# Substitutions in an antibody Fv against a Xanthobacter head-tail joining protein

The target was the head-tail joining protein from Xanthobacter: MDAYSAGVDLYFEDPHLGRSALYRAGGVGSGLTVTVVETRSDAEASYGQARVVAETGVFDLRVSEVSAPAEGDTLTFKGRTYVVTGAPVMNAARDVWTLTTRPS

The starting Fv, numbered sequentially along its heavy (H:) and light (L:) chains, was: VH: QVQLVQSGAEVKKPGSSVKVSCKASGGTIRILMLGWVRQAPGQGLEWVGSVFAEVEDINYARKFQGRVTITADKSSNIAYMELTSLRFEDTAVYYCARIGETRVRPYILRFKDGFDVWGQGTTVTVSS VL: QSALTQPPSASGSPGQSVTISCTGTYNDVGRLNDVSWYQQHAGKVPKLMIFEVSKRPSGVPDRFSGSKSGNTASLTVSGLQAEDEADYYCSSDIGSGADIVFGGGTKLTVL

In silico complex, binder last:
């Protein structure tokens, strides 16, 4: 593990941030375990009134775990299955994917 | 290696329920992917459902949806399959089985879509 | 319930080869490399013989081989031996773990 890999691994392997999920390419098969960090979109957050709970999930995962995530892939996380709904976005360091998802 | 030991045979009346247990040894139930497969007398194999407890991934065959509940108790290292509203057609041997795995990295498992370890089976007889 | 079609029986003489077919659709056989084969002797638990179409678990003799062409998977047993007499089942995962299906089974008789 080089110095840059150690940095991203510290993020994902922090037990307060990283959590197991089950990834299925195309939403099929028995899958692959991955470590994800759940993030939240602040879209629909608040407009000076009741907070709207987003139905989308936003997950980060390491490029080293899934090299080519795609729309239609699925992720089971904390008992719920999510479908990747758009093009995954790679960070500037090219070691993290951000996935926008919806409940399936 | 991983071994799966199931509870003993059961004789049940129609309309009742049965809960079959599957205890793992040589492995931790939390990170095993387990399936339940049944076989009626003289018949073929039929998938009932599966569980991967680490992420609470639970799946049921459509035929059993609404009558089956699959759970895993991580503290006892035992998985369960409960089938309710039993019918004569539910008479079968019920197997628990592990889906095979390959370690890709120290904490990453790829599941192979094949049942490579089988319990000894639990005979459930539904008769009046 | 079963979307996978197998012949109900197959036979061969010792030393011969027998091929057992497993036919489904594009979605259950053609699209993915997730076909498995199981051997079951009478009164025994099933044993995994082939996974991922063509891979053998450790301890399975290389006279058992698997392949796929289009929507048909095949198990070939070469150099038939008396102990190969058993029922053989194919299976595939056609959904998110919720649609695992088995074929109806093939009884292999060694003459």
């Amino acid at each position: 593990m080089d110095a840059y890999s150690a940095g991203v691994d510290l993020y994902f392997e922090d037990p307060h941030l990283g959590r197991s999920a089950l990834y299925r390419a195309g939403g099929v098969g028995s899958g692959l375990t991955v470590t994800v960090v759940e993030t939240r979109s602040d879209a629909e957050a608040s407009y000076g009134q009741a907070r709207v709970v987003a139905e989308t999930g936003v997950f980060d995962l390491r490029v080293s775990e899934v090299s080519a995530p795609a729309e239609g892939d699925t992720l089971t996380f904390k008992g719920r299955t999510y479908v990747v709904t758009g093009a995954p976005v790679m960070n500037a360091a090219r070691d993290v994917w951000t996935l926008t998802t919806r409940p399936s | 290696q991983v071994q799966l030991v199931q509870s003993g045979a059961e004789v049940k009346k129609p309309g009742s329920s049965v809960k079959v247990s599957c205890k793992a040894s040589g492995g931790t139930i939390r990170i095993l992917m387990l399936g339940w497969v049944r076989q009626a007398p003289g018949q073929g194999l039929e998938w009932v459902g599966s569980v991967f407890a680490e992420v609470e991934d639970i799946n049921y065959a459509r035929k059993f949806q609404g009558r089956v509940t699959i759970t895993a108790d991580k503290s006892s290292n035992i998985a369960y399959m409960e089938l309710t509203s039993l019918r004569f057609e539910d008479t079968a041997v019920y197997y628990c089985a592990r889906i095979g795995e390959t370690r890709v990295r120290p904490y990453i498992l790829r599941f192979k879509d094949g049942f490579d370890v089988w319990g000894q089976g639990t005979t459930v007889t539904v008769s009046s | 319930q079963s979307a996978l079609t197998q012949p109900p029986s197959a036979s061969g003489s010792p030393g011969q080869s027998v091929t057992i077919s497993c036919t489904g659709t594009y979605n259950d056989v053609g699209r993915l490399n997730d076909v498995s084969w199981y051997q079951q002797h009478a009164g025994k638990v099933p044993k995994l013989m082939i996974f991922e179409v063509s891979k053998r678990p450790s301890g399975v003799p290389d006279r058992f081989s698997g392949s796929k062409s289009g929507n048909t998977a095949s198990l070939t047993v070469s150099g038939l031996q008396a102990e190969d007499e058993a029922d053989y089942y194919c299976s595939s995962d056609i959904g998110s773990g919720a649609d695992i299906v088995f074929g109806g089974g093939t009884k292999l008789t060694v003459l």

Every structure and every effect on binding described here was a computational prediction, not a measurement.

## Step 1

The substitutions were H:p.Val104Arg + H:p.Phe111Gln + L:p.Arg31Gln + L:p.Leu32Pro. The predicted outcome was a large loss of affinity.

In CDR-H3, H:Phe111 had rested against target Leu22, Ser30 and Thr33, with a backbone hydrogen bond to Gly31. Glutamine kept none of this. The other substitutions removed glancing contacts with target Leu32 and Val28, and the antibody shifted. Losing the aromatic ring was the likeliest cause, although it was not tested alone. The starting design remained the incumbent.

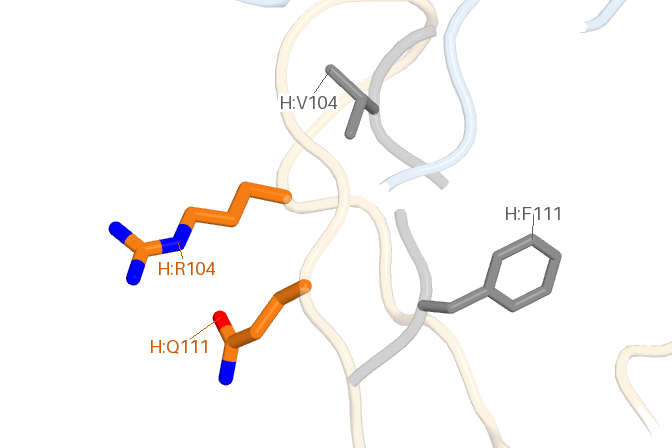
H:p.Phe111Gln and H:p.Val104Arg, with the old binder laid onto the new pose, old side chains gray and new ones orange; target residues, blue elsewhere, were too distant to draw. Only one of the repeated predictions is pictured each time, with dashes for its possible hydrogen bonds; the description keeps to bonds found in a majority of the models.

## Step 2

The binder bearing H:p.Phe52Ile + H:p.Asp57Tyr was predicted to underperform the incumbent by a wide margin.

In CDR-H2, H:Phe52 had covered target Leu22 and Thr33, while H:Asp57 had formed a salt bridge with target Arg24. The variant could not be placed reliably, so its contacts were unknown. Tyrosine lacks the charge for that bridge and needs more room, which may explain the loss.

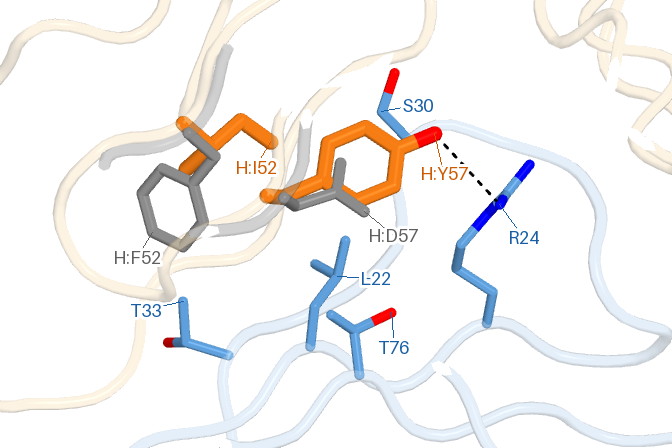
H:p.Asp57Tyr and H:p.Phe52Ile with target Leu22, Arg24, Ser30, Thr33 and Thr76.

## Step 3

The H:p.Glu54Leu + H:p.Leu109Ile variant was expected to bind the target better.

In CDR-H2, H:Leu54 gave up glutamate's hydrogen bond to target Ser20 but still lay against that residue. In CDR-H3, H:Ile109 preserved the backbone hydrogen bonds to target Thr33 and added packing there. Shedding a charge that is costly to bury may have helped, as may placing a beta-branched residue beside a target strand. Both substitutions were carried forward.

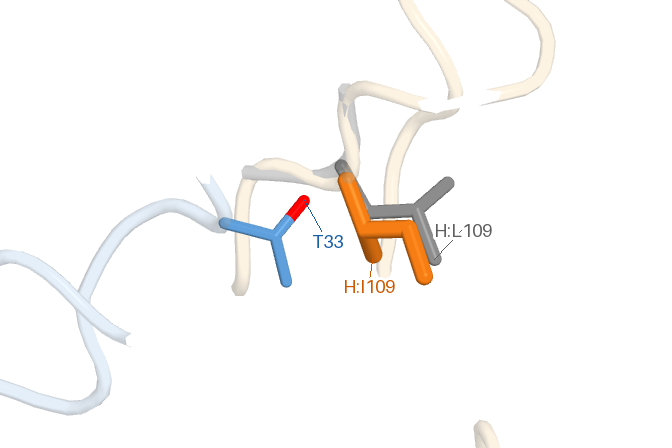
H:p.Leu109Ile beside target Thr33.

## Step 4

The H:p.Tyr107Gly + L:p.Ser96Thr variant showed reduced predicted binding and was dropped.

H:Gly107 retained tyrosine's backbone hydrogen bond to target Thr33, although nearby H:Ile109 lost its packing there. In CDR-L3, L:Ser96 had bonded backbone to backbone with target Gly27, whereas threonine only grazed it. Either loss could have mattered.

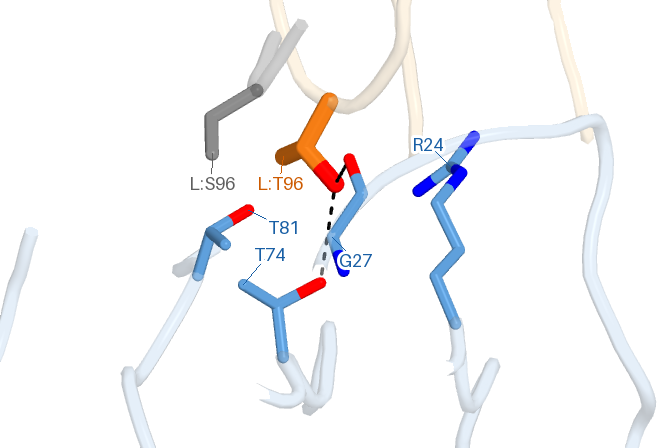
L:p.Ser96Thr with target Arg24, Gly27, Thr74 and Thr81.

## Step 5

Modeled next was H:p.Tyr107Gly + H:p.Ile108Leu + L:p.Ala98Gly + L:p.Ile100Arg, which appeared to enhance binding.

In CDR-L3, L:Ile100 had made no lasting contact, but the longer, polar arginine reached target Ser30 with a hydrogen bond. H:Leu108 kept isoleucine's contact with target Leu32 and also met Glu65. H:Gly107 held the backbone bond to target Thr33, and L:Gly98, like alanine, only brushed target Arg24.

The added contacts plausibly supplied the gain. All four substitutions entered the incumbent, including the glycine from step 4: a substitution cannot be judged from one combination.

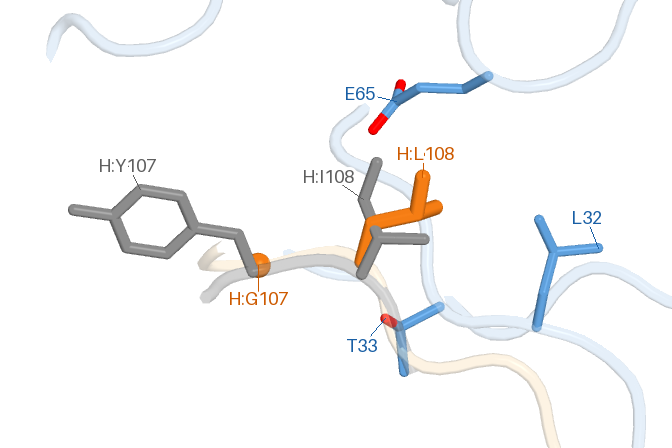
H:p.Ile108Leu and H:p.Tyr107Gly with target Leu32, Thr33 and Glu65.

## Step 6

For H:p.Asp57Arg + L:p.Ser96Asn, the predicted outcome was a large loss of affinity.

H:Asp57 had paired with target Arg24 and touched Thr76, and L:Ser96 had bonded to the backbone of target Gly27. No dependable arrangement emerged for the variant. In the earlier pose, the new arginine would face target Arg24, so repulsion was a reasonable suspect.

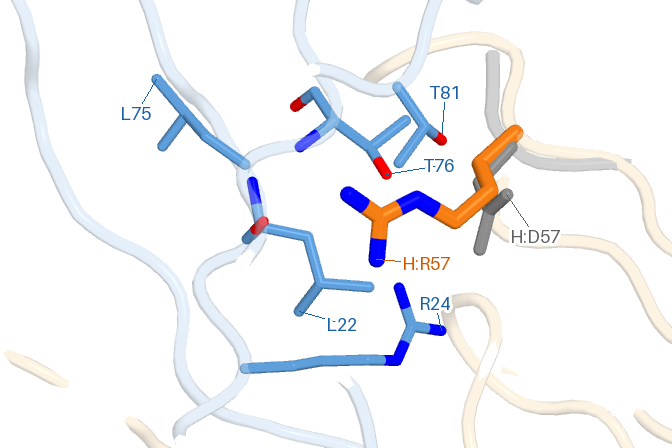
H:p.Asp57Arg laid onto the earlier design's pose, with target Leu22, Arg24, Leu75, Thr76 and Thr81.

## Step 7

The binder bearing H:p.Phe52Leu + L:p.Asp93Pro outperformed the incumbent in the predictions.

H:Leu52 stayed against target Leu22 but lost the ring's contact with Thr33, which H:Leu54 picked up. In CDR-L3, L:Pro93 remained against target Gly29, giving up aspartate's hydrogen bond there and its contact with Val28. Elsewhere, H:Asp57 gained a hydrogen bond to target Thr76 and H:Arg105 a salt bridge with target Glu65, while H:Asp113 left target Gly29.

The substituted residues themselves lost contacts, so the benefit may have been indirect, perhaps through proline stiffening its loop. Both were carried forward.

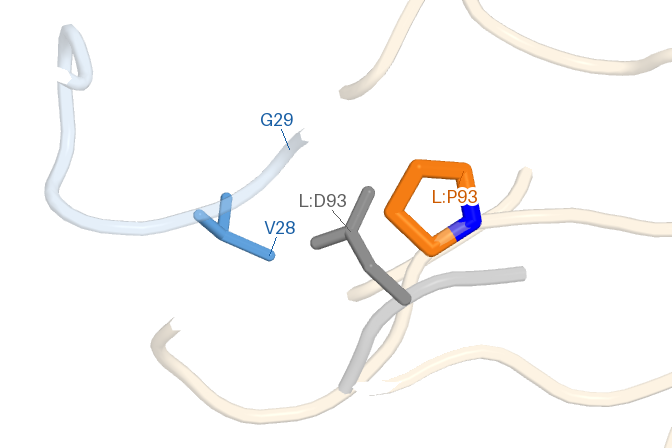
L:p.Asp93Pro with target Val28 and Gly29.

## Step 8

The H:p.Leu54Val + H:p.Arg105Lys + H:p.Asp113Asn + L:p.Gly97Ala variant was expected to bind far worse.

Each change was conservative, but each struck a contact residue. H:Leu54 had touched target Ser20 and Thr33, H:Arg105 had engaged target Ser64 and Glu65, and H:Asp113 had hydrogen-bonded to both the side chain and backbone of target Ser30. The backbone of L:Gly97 had bonded to target Arg24, Gly27 and Gly29, a close fit that even a methyl group might disturb. Without a trustworthy structure for the variant, the cause stayed open.

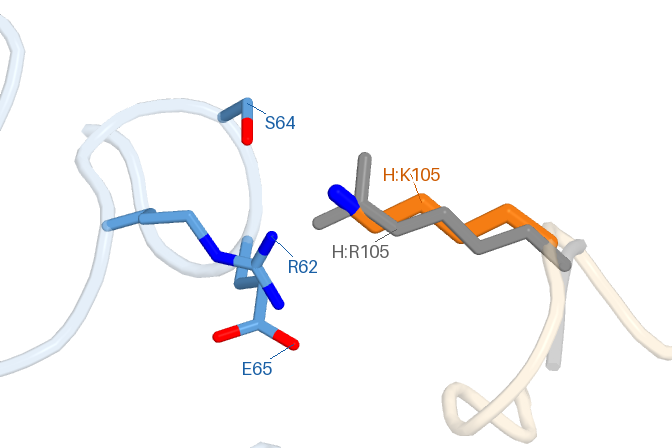
H:p.Arg105Lys laid onto the earlier design's pose, with target Arg62, Ser64 and Glu65.

## Step 9

The H:p.Asp57Gly + H:p.Gly107Met + H:p.Asp113Ile + L:p.Leu32Phe variant showed sharply reduced computed binding.

H:Gly57 lost aspartate's salt bridge to target Arg24, its hydrogen bond to Thr76 and its packing against Leu22. H:Ile113 lost all hold on target Ser30. By contrast, H:Met107 kept the backbone bond to target Thr33, and L:Phe32 still met target Val28. The damage therefore probably came from removing the aspartates, whose polar bonds neither replacement could supply.

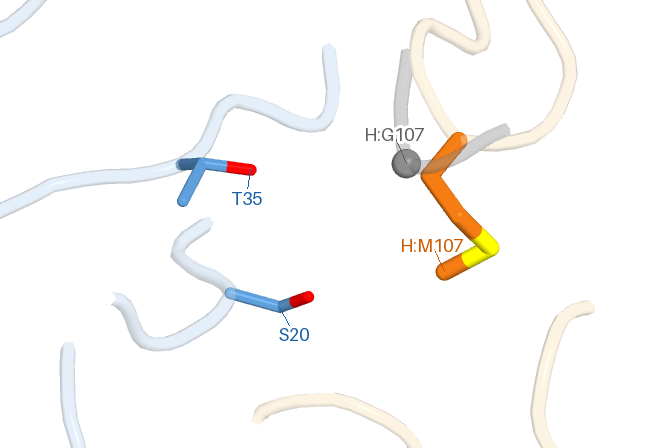
H:p.Gly107Met with target Ser20 and Thr35.

## Step 10

When L:p.Leu32Thr + L:p.Ser96Lys was modeled, binding appeared essentially unaffected, and the incumbent stayed.

In CDR-L1, the smaller L:Thr32 let go of target Val28, but neighboring L:Arg31 took over that contact and bonded to the backbone of target Gly26, possibly compensating. L:Lys96, like serine, only skimmed target Gly27 and Val28.

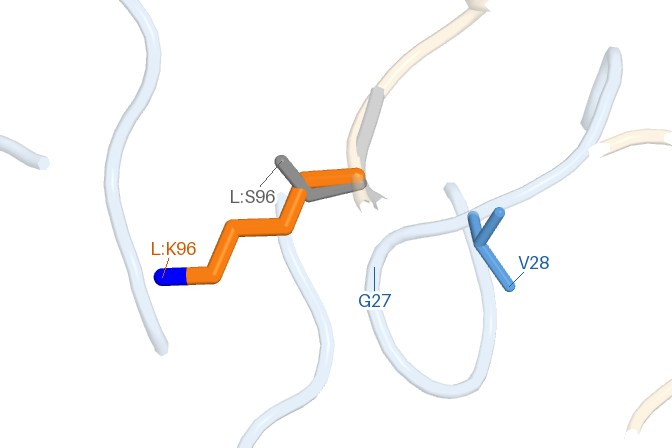
L:p.Ser96Lys with target Gly27 and Val28.

## Step 11

The substitutions were H:p.Phe111Tyr + L:p.Pro93Lys, and the prediction was a steep loss of affinity.

H:Tyr111 reproduced phenylalanine's contacts. L:Lys93 still touched target Gly29 and even bonded to its backbone, but brought a positive charge close to target Arg24. L:Gly97 lost its bond to that arginine, and H:Asp57 lost its packing against target Leu22 and its bond to Thr76. Repulsion seemed the likelier explanation, though a cost for burying tyrosine's hydroxyl could not be excluded.

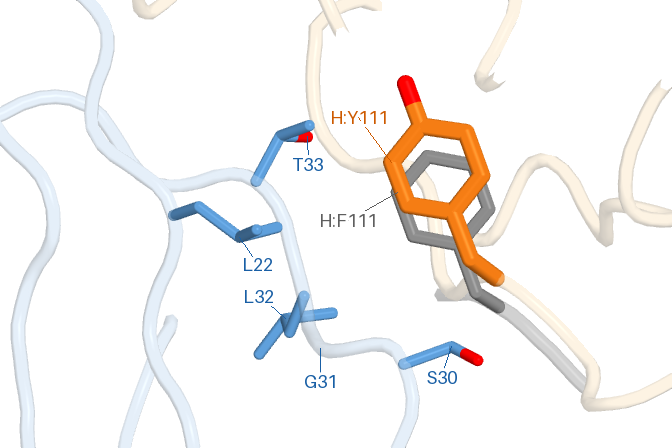
H:p.Phe111Tyr with target Leu22, Ser30, Gly31, Leu32 and Thr33.

## Step 12

The binder bearing H:p.Ile109Ser + L:p.Ser96Thr was predicted to perform like the incumbent and was not kept.

H:Ser109 made the same bonds to target Thr33 as isoleucine, presumably because they came from the backbone. H:Leu54 and H:Gly107 lost their Thr33 contacts at no evident cost. L:Thr96 grazed target Gly27, but here, unlike in step 4, the serine it replaced had no backbone bond to lose.

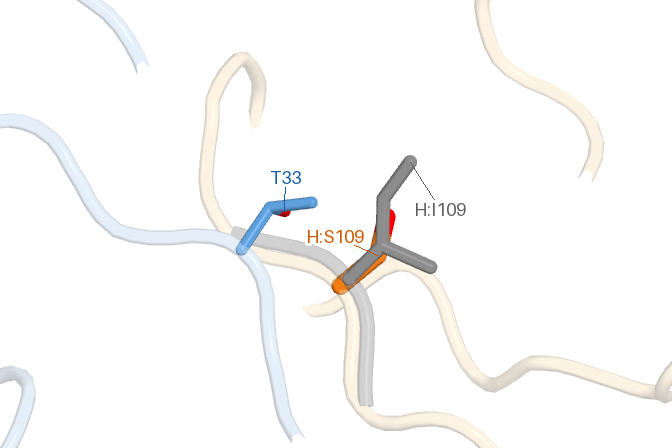
H:p.Ile109Ser beside target Thr33.

## Step 13

The H:p.Asn59Tyr + H:p.Ile109Val variant was expected to bind much worse.

In CDR-H2, H:Asn59 had lain just within reach of target Arg24, while H:Ile109 had bonded through its backbone to target Thr33. The variant's placement was too uncertain for contacts to explain the result. Since leucine, isoleucine and serine had all served at H:109, suspicion fell on the bulky tyrosine crowding target Arg24.

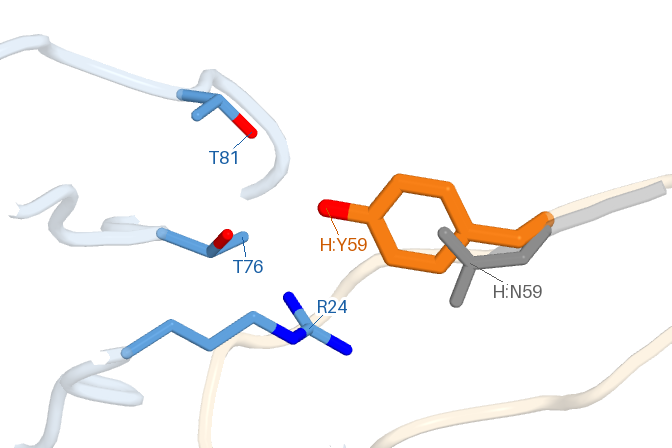
H:p.Asn59Tyr laid onto the earlier design's pose, with target Arg24, Thr76 and Thr81.

## Step 14

The H:p.Ile109Asn + L:p.Leu32Glu variant showed roughly unchanged predicted binding and was not adopted.

H:Asn109 preserved the backbone bonds to target Thr33, again suggesting a permissive position, although H:Gly107 lost its own bond there. L:Glu32 lay against target Val28 as leucine had, and L:Arg31 gained contacts with target Gly26 and Val28. This edge of the interface was perhaps exposed enough to accept a charge.

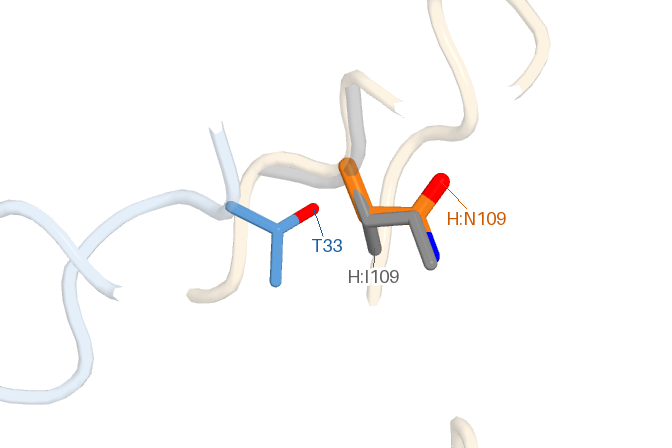
H:p.Ile109Asn beside target Thr33.

## Step 15

Modeled here was H:p.Gly107Leu + L:p.Ser96Thr, which appeared to leave binding about the same.

H:Leu107 made the backbone bond to target Thr33, as tyrosine, glycine and methionine had, so that bond seemed indifferent to the side chain. L:Thr96 stayed at the fringe of target Gly27 and Val28. New packing by H:Ile109 on target Thr33 and by L:Arg31 on target Val28 brought no clear benefit, and the incumbent stood.

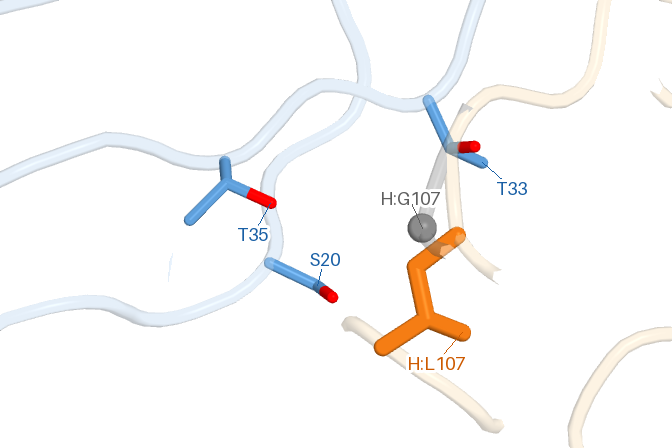
H:p.Gly107Leu with target Ser20, Thr33 and Thr35.

## The resulting design and what the predictions favored

The best design came from step 7 and was predicted to bind far better than the start. It carried H:p.Phe52Leu + H:p.Glu54Leu + H:p.Tyr107Gly + H:p.Ile108Leu + H:p.Leu109Ile + L:p.Asp93Pro + L:p.Ala98Gly + L:p.Ile100Arg.

Its sequence was: VH: QVQLVQSGAEVKKPGSSVKVSCKASGGTIRILMLGWVRQAPGQGLEWVGSVLALVEDINYARKFQGRVTITADKSSNIAYMELTSLRFEDTAVYYCARIGETRVRPGLIRFKDGFDVWGQGTTVTVSS VL: QSALTQPPSASGSPGQSVTISCTGTYNDVGRLNDVSWYQQHAGKVPKLMIFEVSKRPSGVPDRFSGSKSGNTASLTVSGLQAEDEADYYCSSPIGSGGDRVFGGGTKLTVL

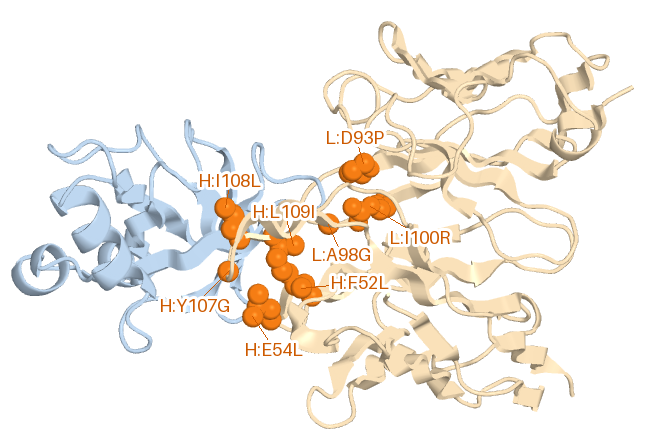
The whole final complex, with the target pale blue, the binder pale orange and side chains that differ from the start as orange spheres.

Because substitutions always came in groups, preferences at single positions remained inferences. Over the target strands bearing Ser20, Leu22, Leu32 and Thr33, the predictions favored nonpolar side chains: H:Met33, H:Leu52, H:Leu54, H:Val55, H:Leu108 and the ring of H:Phe111. Around these they favored matched polar partners, with H:Asp57 for target Arg24 and Thr76, H:Arg105 for target Ser64 and Glu65, and H:Asp113 and L:Arg100 for target Ser30. The target's glycine-rich loop was met by compact L:Pro93 and L:Gly97.

Side chains appeared freer to vary at H:107 and H:109, which bonded through their backbones, and at peripheral L:32. The predictions disfavored combinations that replaced H:Asp57, H:Asp113 or H:Phe111, and those that put extra bulk or positive charge beside target Arg24 at H:57, H:59 or L:93.